The starting design is a 125-residue nanobody that sits against the β-strands of the ribosome-associated translation inhibitor RaiA, from a Bdellovibrionales bacterium.

The target sequence: MFNIISEDFDLTPAIRDGIKEKVDQVNEHLRKEHSISVYLSKSSEQLFTVRMNVRVGKKDITSSDTDRDFYAALSKAKDHLIRQVDRRNKKRIAMRHRQNYGGQ

The starting nanobody: EVQLLESGGGLVQPGGSLRLSCAASGRTLSLAVMGWFRQAPGKGREFVATIQLTFGKTYYGDSVKGRFTISRDNSKNTAYLQMNSLRAEDTAVYYCAAAQFSTRRPSSPEIYDYWGQGTQVTVSS

Residues are numbered sequentially along each chain, without an antibody numbering scheme. Every structure and binding outcome here is computed, and none is measured.

The nanobody's CDR3 runs alongside the target's first strand, with Q100, S102 and R104 pairing backbone to backbone with target I4 and S6. CDR1 covers the target's N-terminus. In CDR2, T54 and F55 rest on the strand carrying target S37, while Q52, K57 and Y59 converge on target E7.

Round 1 makes the mutation F101W in CDR3, where the phenylalanine lies against target F2, I4 and R16. Predicted affinity falls sharply. The variant has no reliable placement on the target, so its contacts cannot be read, but the larger indole may not fit the space that holds a phenyl ring.

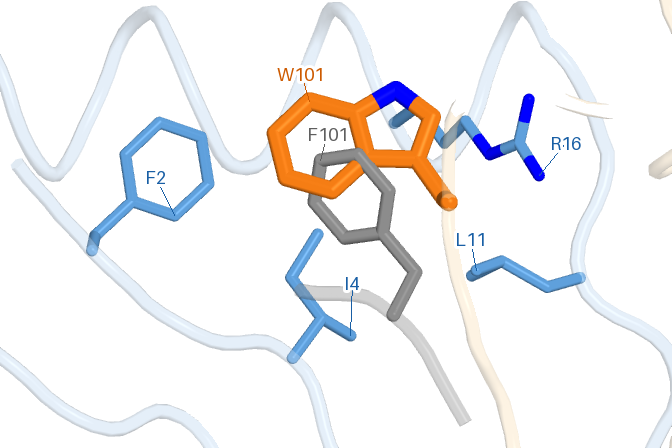
F101W beside target F2, I4, L11 and R16, with the old side chain gray, the new one orange and the target's residues blue. Each close-up shows one of several predicted models, with close polar atoms joined by dashes; the discussion ignores those that don't recur across predictions.

Round 2 tries L29F in CDR1. The leucine touches target M1 and S35, and its backbone hydrogen-bonds to target N3 and S35. This variant is expected to be a much weaker binder, and its pose is uncertain. In this version of the nanobody, a rigid ring may be hard to accommodate without disturbing the loop.

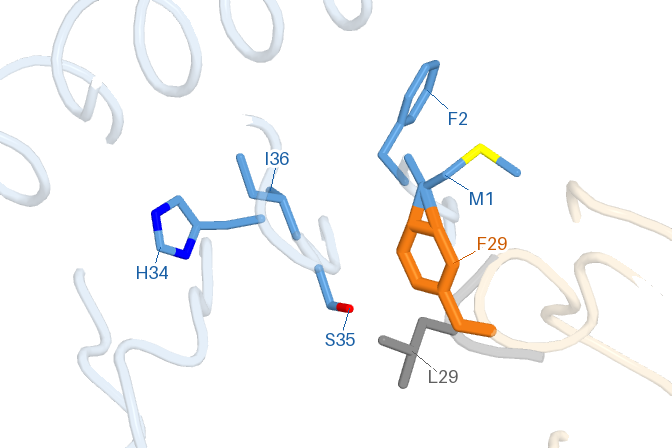
L29F near target M1, F2, H34, S35 and I36.

In round 3, F101D puts a carboxylate in place of the ring that meets target F2, I4 and R16. Predicted binding is greatly reduced, and no dependable pose emerges. Aspartate could in principle pair with the arginine, but it probably cannot replace the ring's cover of the nonpolar side chains.

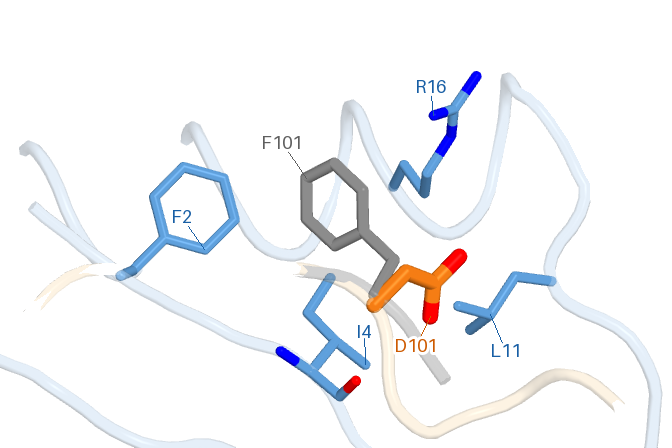
F101D laid onto the earlier design's pose, with target F2, I4, L11 and R16.

Round 4 introduces A32L, enlarging a CDR1 methyl group that rests on target N3 and I5. Predicted affinity drops steeply. The complex cannot be modelled with confidence; one plausible reason is that the chains approach too closely here to admit a leucine.

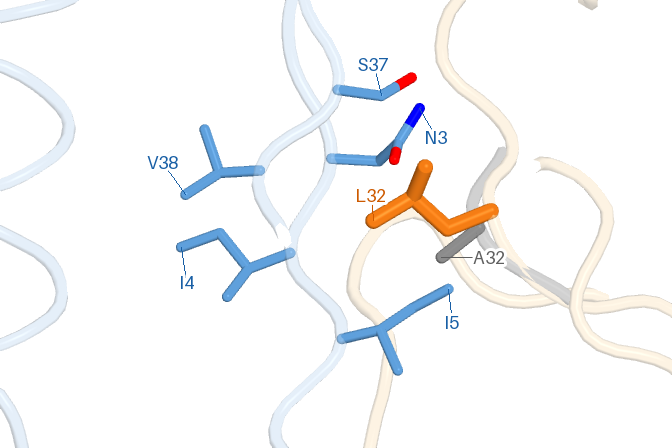
A32L superimposed on the earlier design's pose, near target N3, I5 and S37.

Round 5 combines Y59G+R104K. The tyrosine hydrogen-bonds to target E7, while the arginine pairs with the backbone of target S6, touches D8 and hydrogen-bonds to the D8 backbone. Predicted binding is reduced, and the pose is left in doubt. Either mutation could remove a useful polar contact, and their effects cannot be separated.

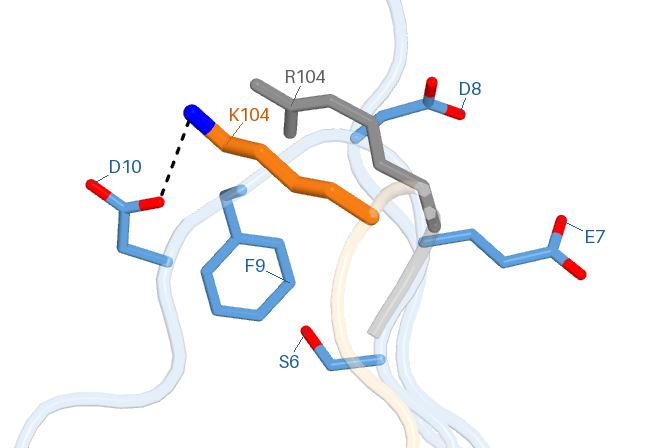
R104K alongside target S6, E7, D8, F9 and D10.

Round 6 makes F55W in CDR2, where the phenylalanine lies across target I5, S37, Y39 and R51. Predicted affinity rises sharply. The tryptophan keeps target S37, Y39 and R51, gives up I5 and reaches N53. Its broader ring probably covers this face of the sheet more fully, and tyrosine and arginine both offer flat surfaces that suit an indole. F55W is carried forward in the best design so far.

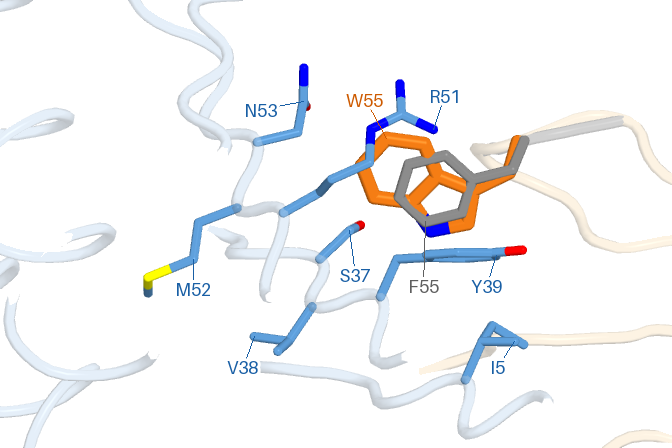
F55W among target I5, S37, Y39, R51 and N53.

Round 7 adds S30A+F101W to that design. Binder S30 only grazes target M1, F2 and N3, whereas F101 sits against target F2, I4, L11 and R16. The result is expected to be a far weaker binder, with no trustworthy pose. That agrees with the behavior of F101W alone, although a cost from S30A cannot be excluded.

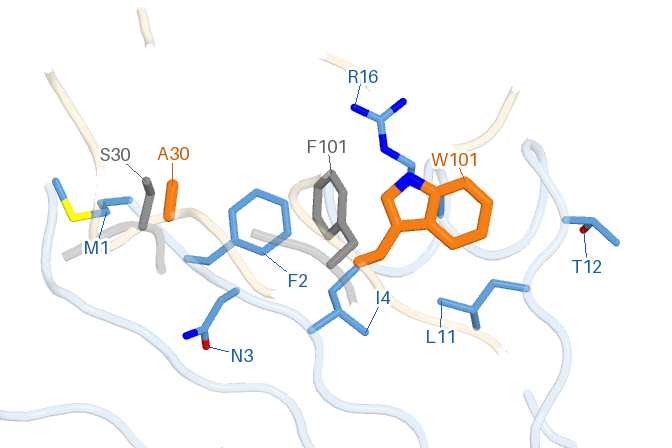
S30A+F101W with target M1, F2, N3, I4, L11 and R16.

In round 8, S102A removes a hydroxyl from a CDR3 residue whose backbone pairs with target I4 and S6. Predicted binding is improved. The same backbone hydrogen bonds remain, so the contacts do not explain the gain, though a nonpolar side chain may be more comfortable near target I4 and I5. The best design so far now carries F55W+S102A.

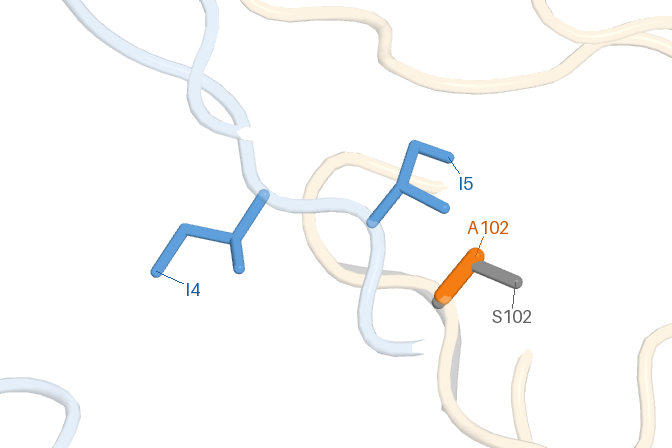
S102A next to target I4 and I5.

Round 9 tests A102V at the same position, still paired with target I4 and S6. Predicted affinity is essentially unchanged. Valine preserves the pairing, suggesting that the site accepts either small nonpolar residue and gains nothing from the extra methyl groups. Alanine stays.

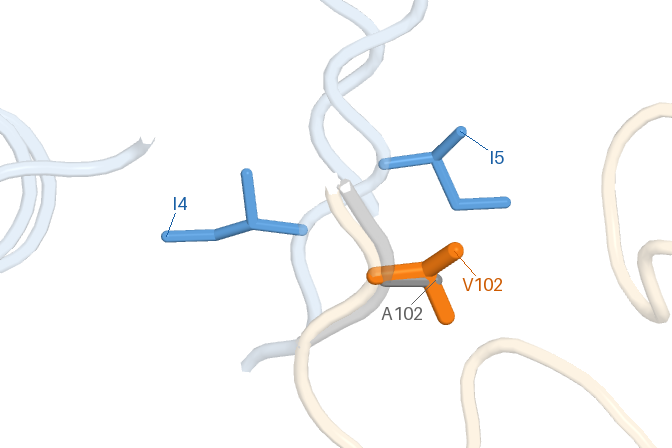
A102V next to target I4 and I5.

Round 10 makes Q100V+R104W. The glutamine hydrogen-bonds to the backbone of target F2, touches N3 and pairs with the I4 backbone. The arginine pairs with target S6, lies against D8 and F9, and in this design forms a salt bridge with D10. Predicted affinity falls a long way. Backbone pairing survives at both positions, but V100 loses the bond to target F2, and W104 trades the arginine's other contacts for packing against target E7. Binder T103 also loses a hydrogen bond to the backbone of target F9. This variant alone cannot show which mutation is responsible.

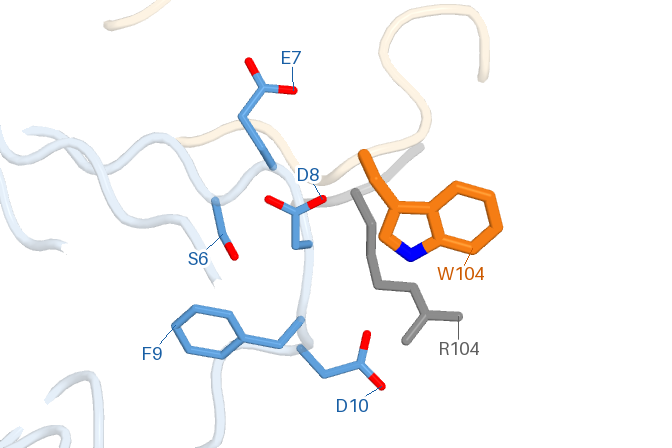
R104W beside the target stretch from S6 to D10.

Round 11 takes Q100V by itself, replacing the glutamine that engages target F2, N3 and I4. Predicted binding is again greatly reduced. Valine still touches target N3 and pairs with I4, but it has no polar side chain to offer the F2 backbone, and binder R27 leaves target M1. The glutamine's hydrogen bond therefore appears important, and Q100V could account for the previous result without R104W.

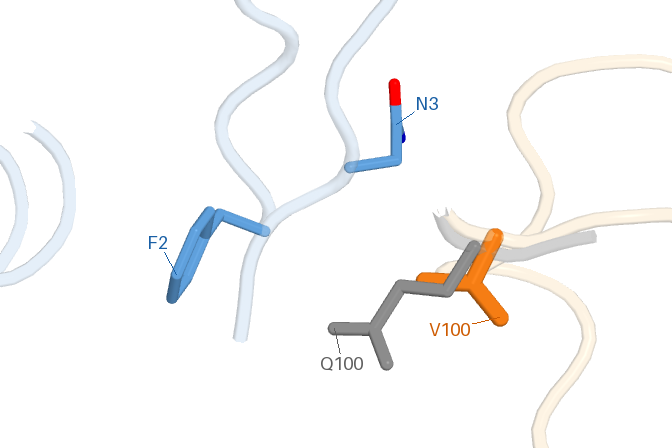
Q100V with target F2 and N3.

Round 12 pairs L29F+R104W. The leucine rests on target M1 and S35, with a backbone hydrogen bond to the latter, and the arginine engages target S6, D8, F9 and D10. This variant is expected to be a stronger binder. W104 keeps the backbone pairing with target S6 and lies against I5 and E7. F29 only brushes target M1, but binder T28 and S30 now meet that methionine, and S30 also reaches target F2. Binder R27 loses its contact with target M1, and Y59 and T103 lose their hydrogen bonds to target E7 and F9, respectively.

The gain may come from the new indole packing, the resettled CDR1 or both. Neither mutation is tested alone in this background, and the large predicted loss from L29F in the starting design suggests that its effect depends on context. Both are kept, making L29F+F55W+S102A+R104W the best design so far.

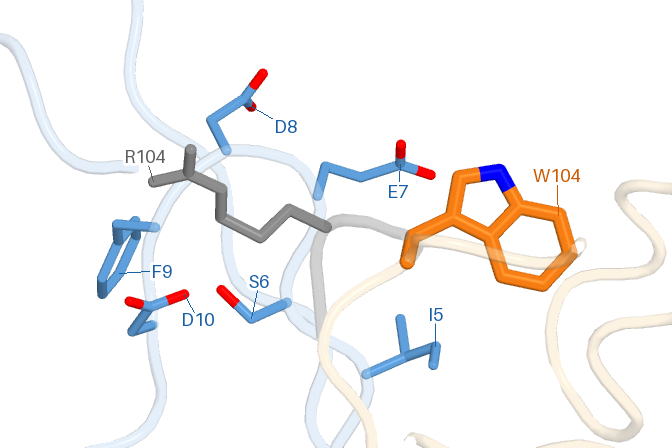
R104W with target I5, S6, E7, D8, F9 and D10.

Round 13 introduces T54D in CDR2, where the threonine hydrogen-bonds to target S37 and fits against S37 and N53. Predicted affinity falls steeply, and the nanobody has no well-defined placement. A likely difficulty is that a carboxylate must shed water to enter this site, and these neutral partners cannot balance its charge.

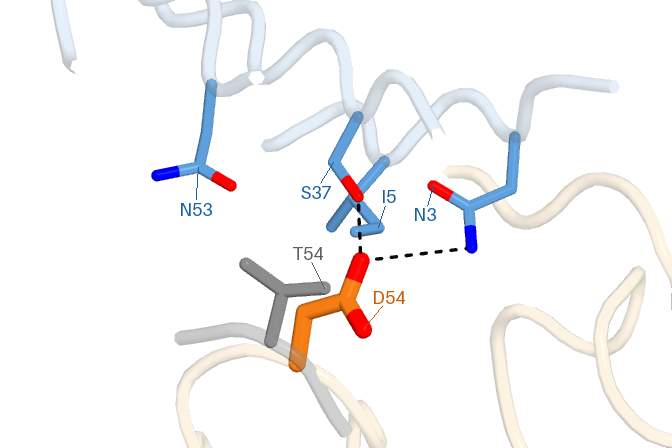
T54D near target N3, I5, S37 and N53.

Round 14 makes F101W+R105K. The phenylalanine now contacts target F2, N3, I4 and R16, and the arginine forms a salt bridge with target D10. Predicted binding is much reduced. W101 holds only target F2 and I4, while K105 finds no lasting partner. CDR1 shifts as well: T28 leaves target M1, and S30 loses target F2 and N3. New contacts from binder F29 to target M1 and S35, and from binder Y59 to target E7, evidently do not compensate. Both mutations may contribute.

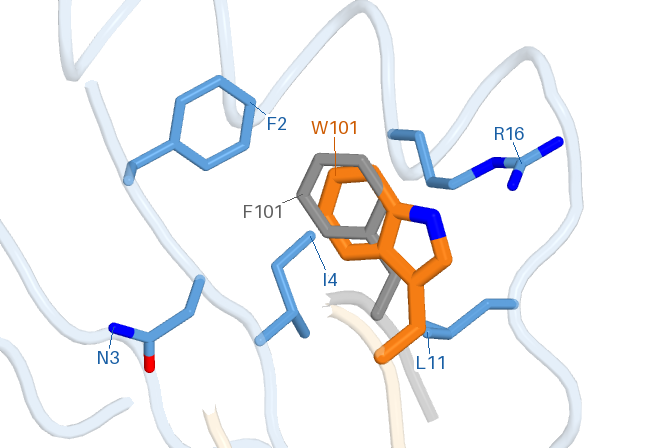
F101W among target F2, N3, I4, L11 and R16.

In round 15, A32I+F101Y changes the alanine over target N3 and I5 and the ring against target F2, N3, I4 and R16. A much weaker binder is expected, and no reliable pose is found. Crowding would fit the earlier results for larger residues at both positions, but neither the isoleucine nor the tyrosine can be blamed individually.

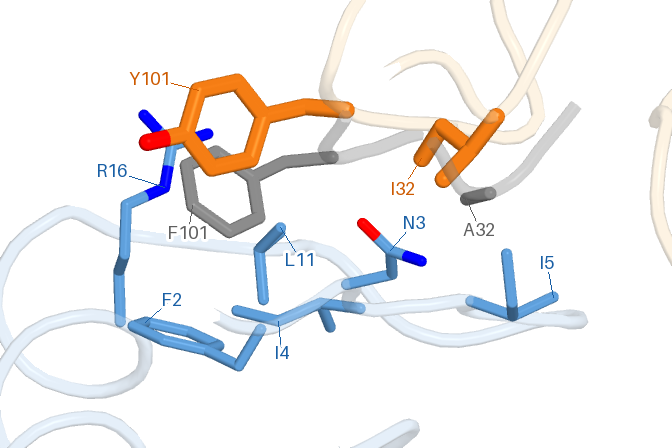
A32I+F101Y with target F2, N3, I4, I5, L11 and R16.

Round 16 isolates R105K, keeping a positive charge on the residue that bridges to target D10. Predicted affinity falls sharply. Lysine makes no steady contact with the target. Binder T28 and S30 lose the same contacts as in round 14, while R27 returns to target M1 and the F29 backbone bonds to target N3 and S35. Charge alone seems insufficient, perhaps because arginine reaches farther and its flat guanidinium group can engage both oxygens of a carboxylate.

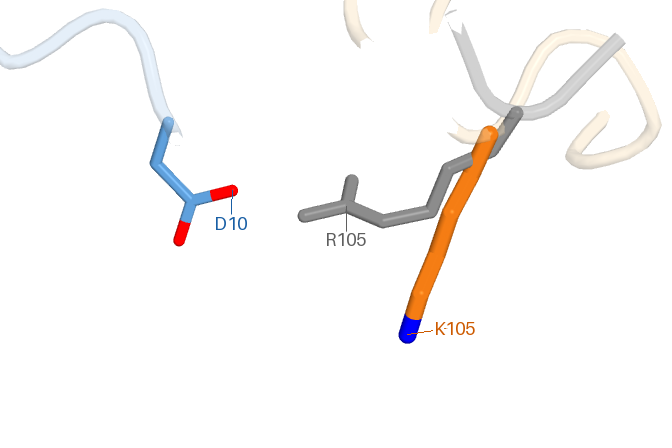
R105K and target D10.

Round 17 tries T28R+V33D in CDR1, where the threonine touches target M1 and the valine touches target I5. Predicted binding is severely reduced, with the pose too uncertain to interpret. Each mutation brings a charge to a nonpolar partner, which is probably unfavorable, though their separate costs are unknown.

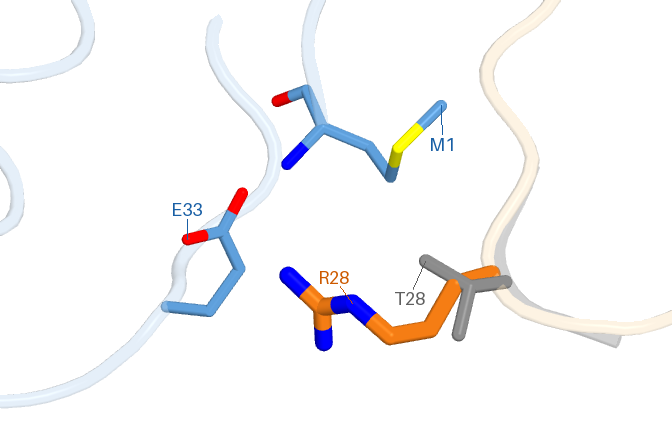
T28R laid onto the earlier design's pose, near target M1 and E33.

Round 18 makes Q100Y+T103N. The glutamine engages target F2, N3 and I4, whereas the threonine only skims target S6, F9, D10 and L11. Predicted affinity falls greatly. Y100 retains the backbone pairing with target I4 but loses F2 and N3, and N103 stays as peripheral as the threonine. In CDR1, T28 leaves target M1, F29 meets target S35, and S30 switches to a backbone hydrogen bond with target N3. The earlier Q100V result makes loss of the glutamine a plausible cause, although this pair does not isolate it.

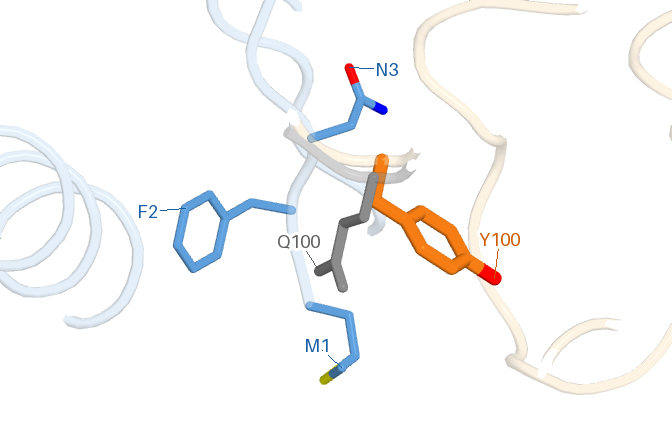
Q100Y beside target M1, F2 and N3.

The best design overall is the one from round 12, L29F+F55W+S102A+R104W. It is expected to be a much stronger binder than the starting nanobody, and its interface is modelled with confidence.

Its sequence: EVQLLESGGGLVQPGGSLRLSCAASGRTFSLAVMGWFRQAPGKGREFVATIQLTWGKTYYGDSVKGRFTISRDNSKNTAYLQMNSLRAEDTAVYYCAAAQFATWRPSSPEIYDYWGQGTQVTVSS

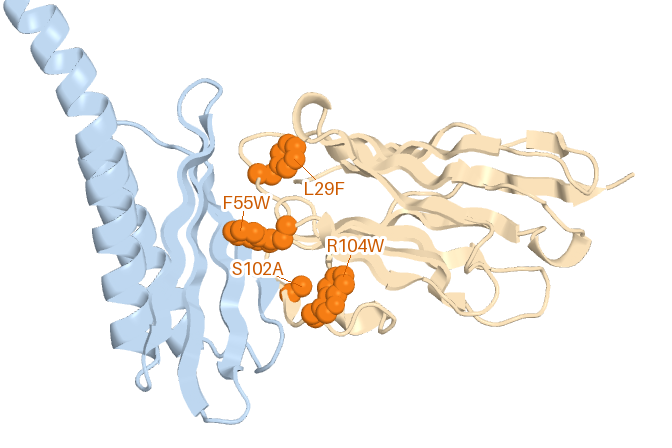
The whole final complex, with the target pale blue, the nanobody pale orange and the side chains that differ from the start as orange spheres.

Against this face of RaiA, the predictions favor a binder whose positions 100, 102 and 104 pair with the backbone of target I4 and S6, with closely matched side chains around that pairing. These are glutamine at 100 to reach the backbone of target F2, phenylalanine at 101 against target F2, I4 and R16, alanine or valine at 102, and arginine at 105 for target D10. In CDR2 they favor tryptophan at 55 across target S37, Y39, R51 and N53, and threonine over aspartate at 54. Binder Q52 and K57 hold target E7, although neither is varied. CDR1 covers the target from M1 to I5 with the small, uncharged T28, S30, A32 and V33, and phenylalanine at 29 is favored only as tested together with tryptophan at 104.

The predictions disfavor tryptophan or aspartate at binder position 101, added bulk at 32, a negative charge at 54, loss of the glutamine at 100 and even the conservative change to lysine at 105. Charging 28 and 33 together is also disfavored. A larger ring has to be judged site by site, since the same change from phenylalanine to tryptophan greatly raises predicted affinity at 55 and greatly lowers it at 101.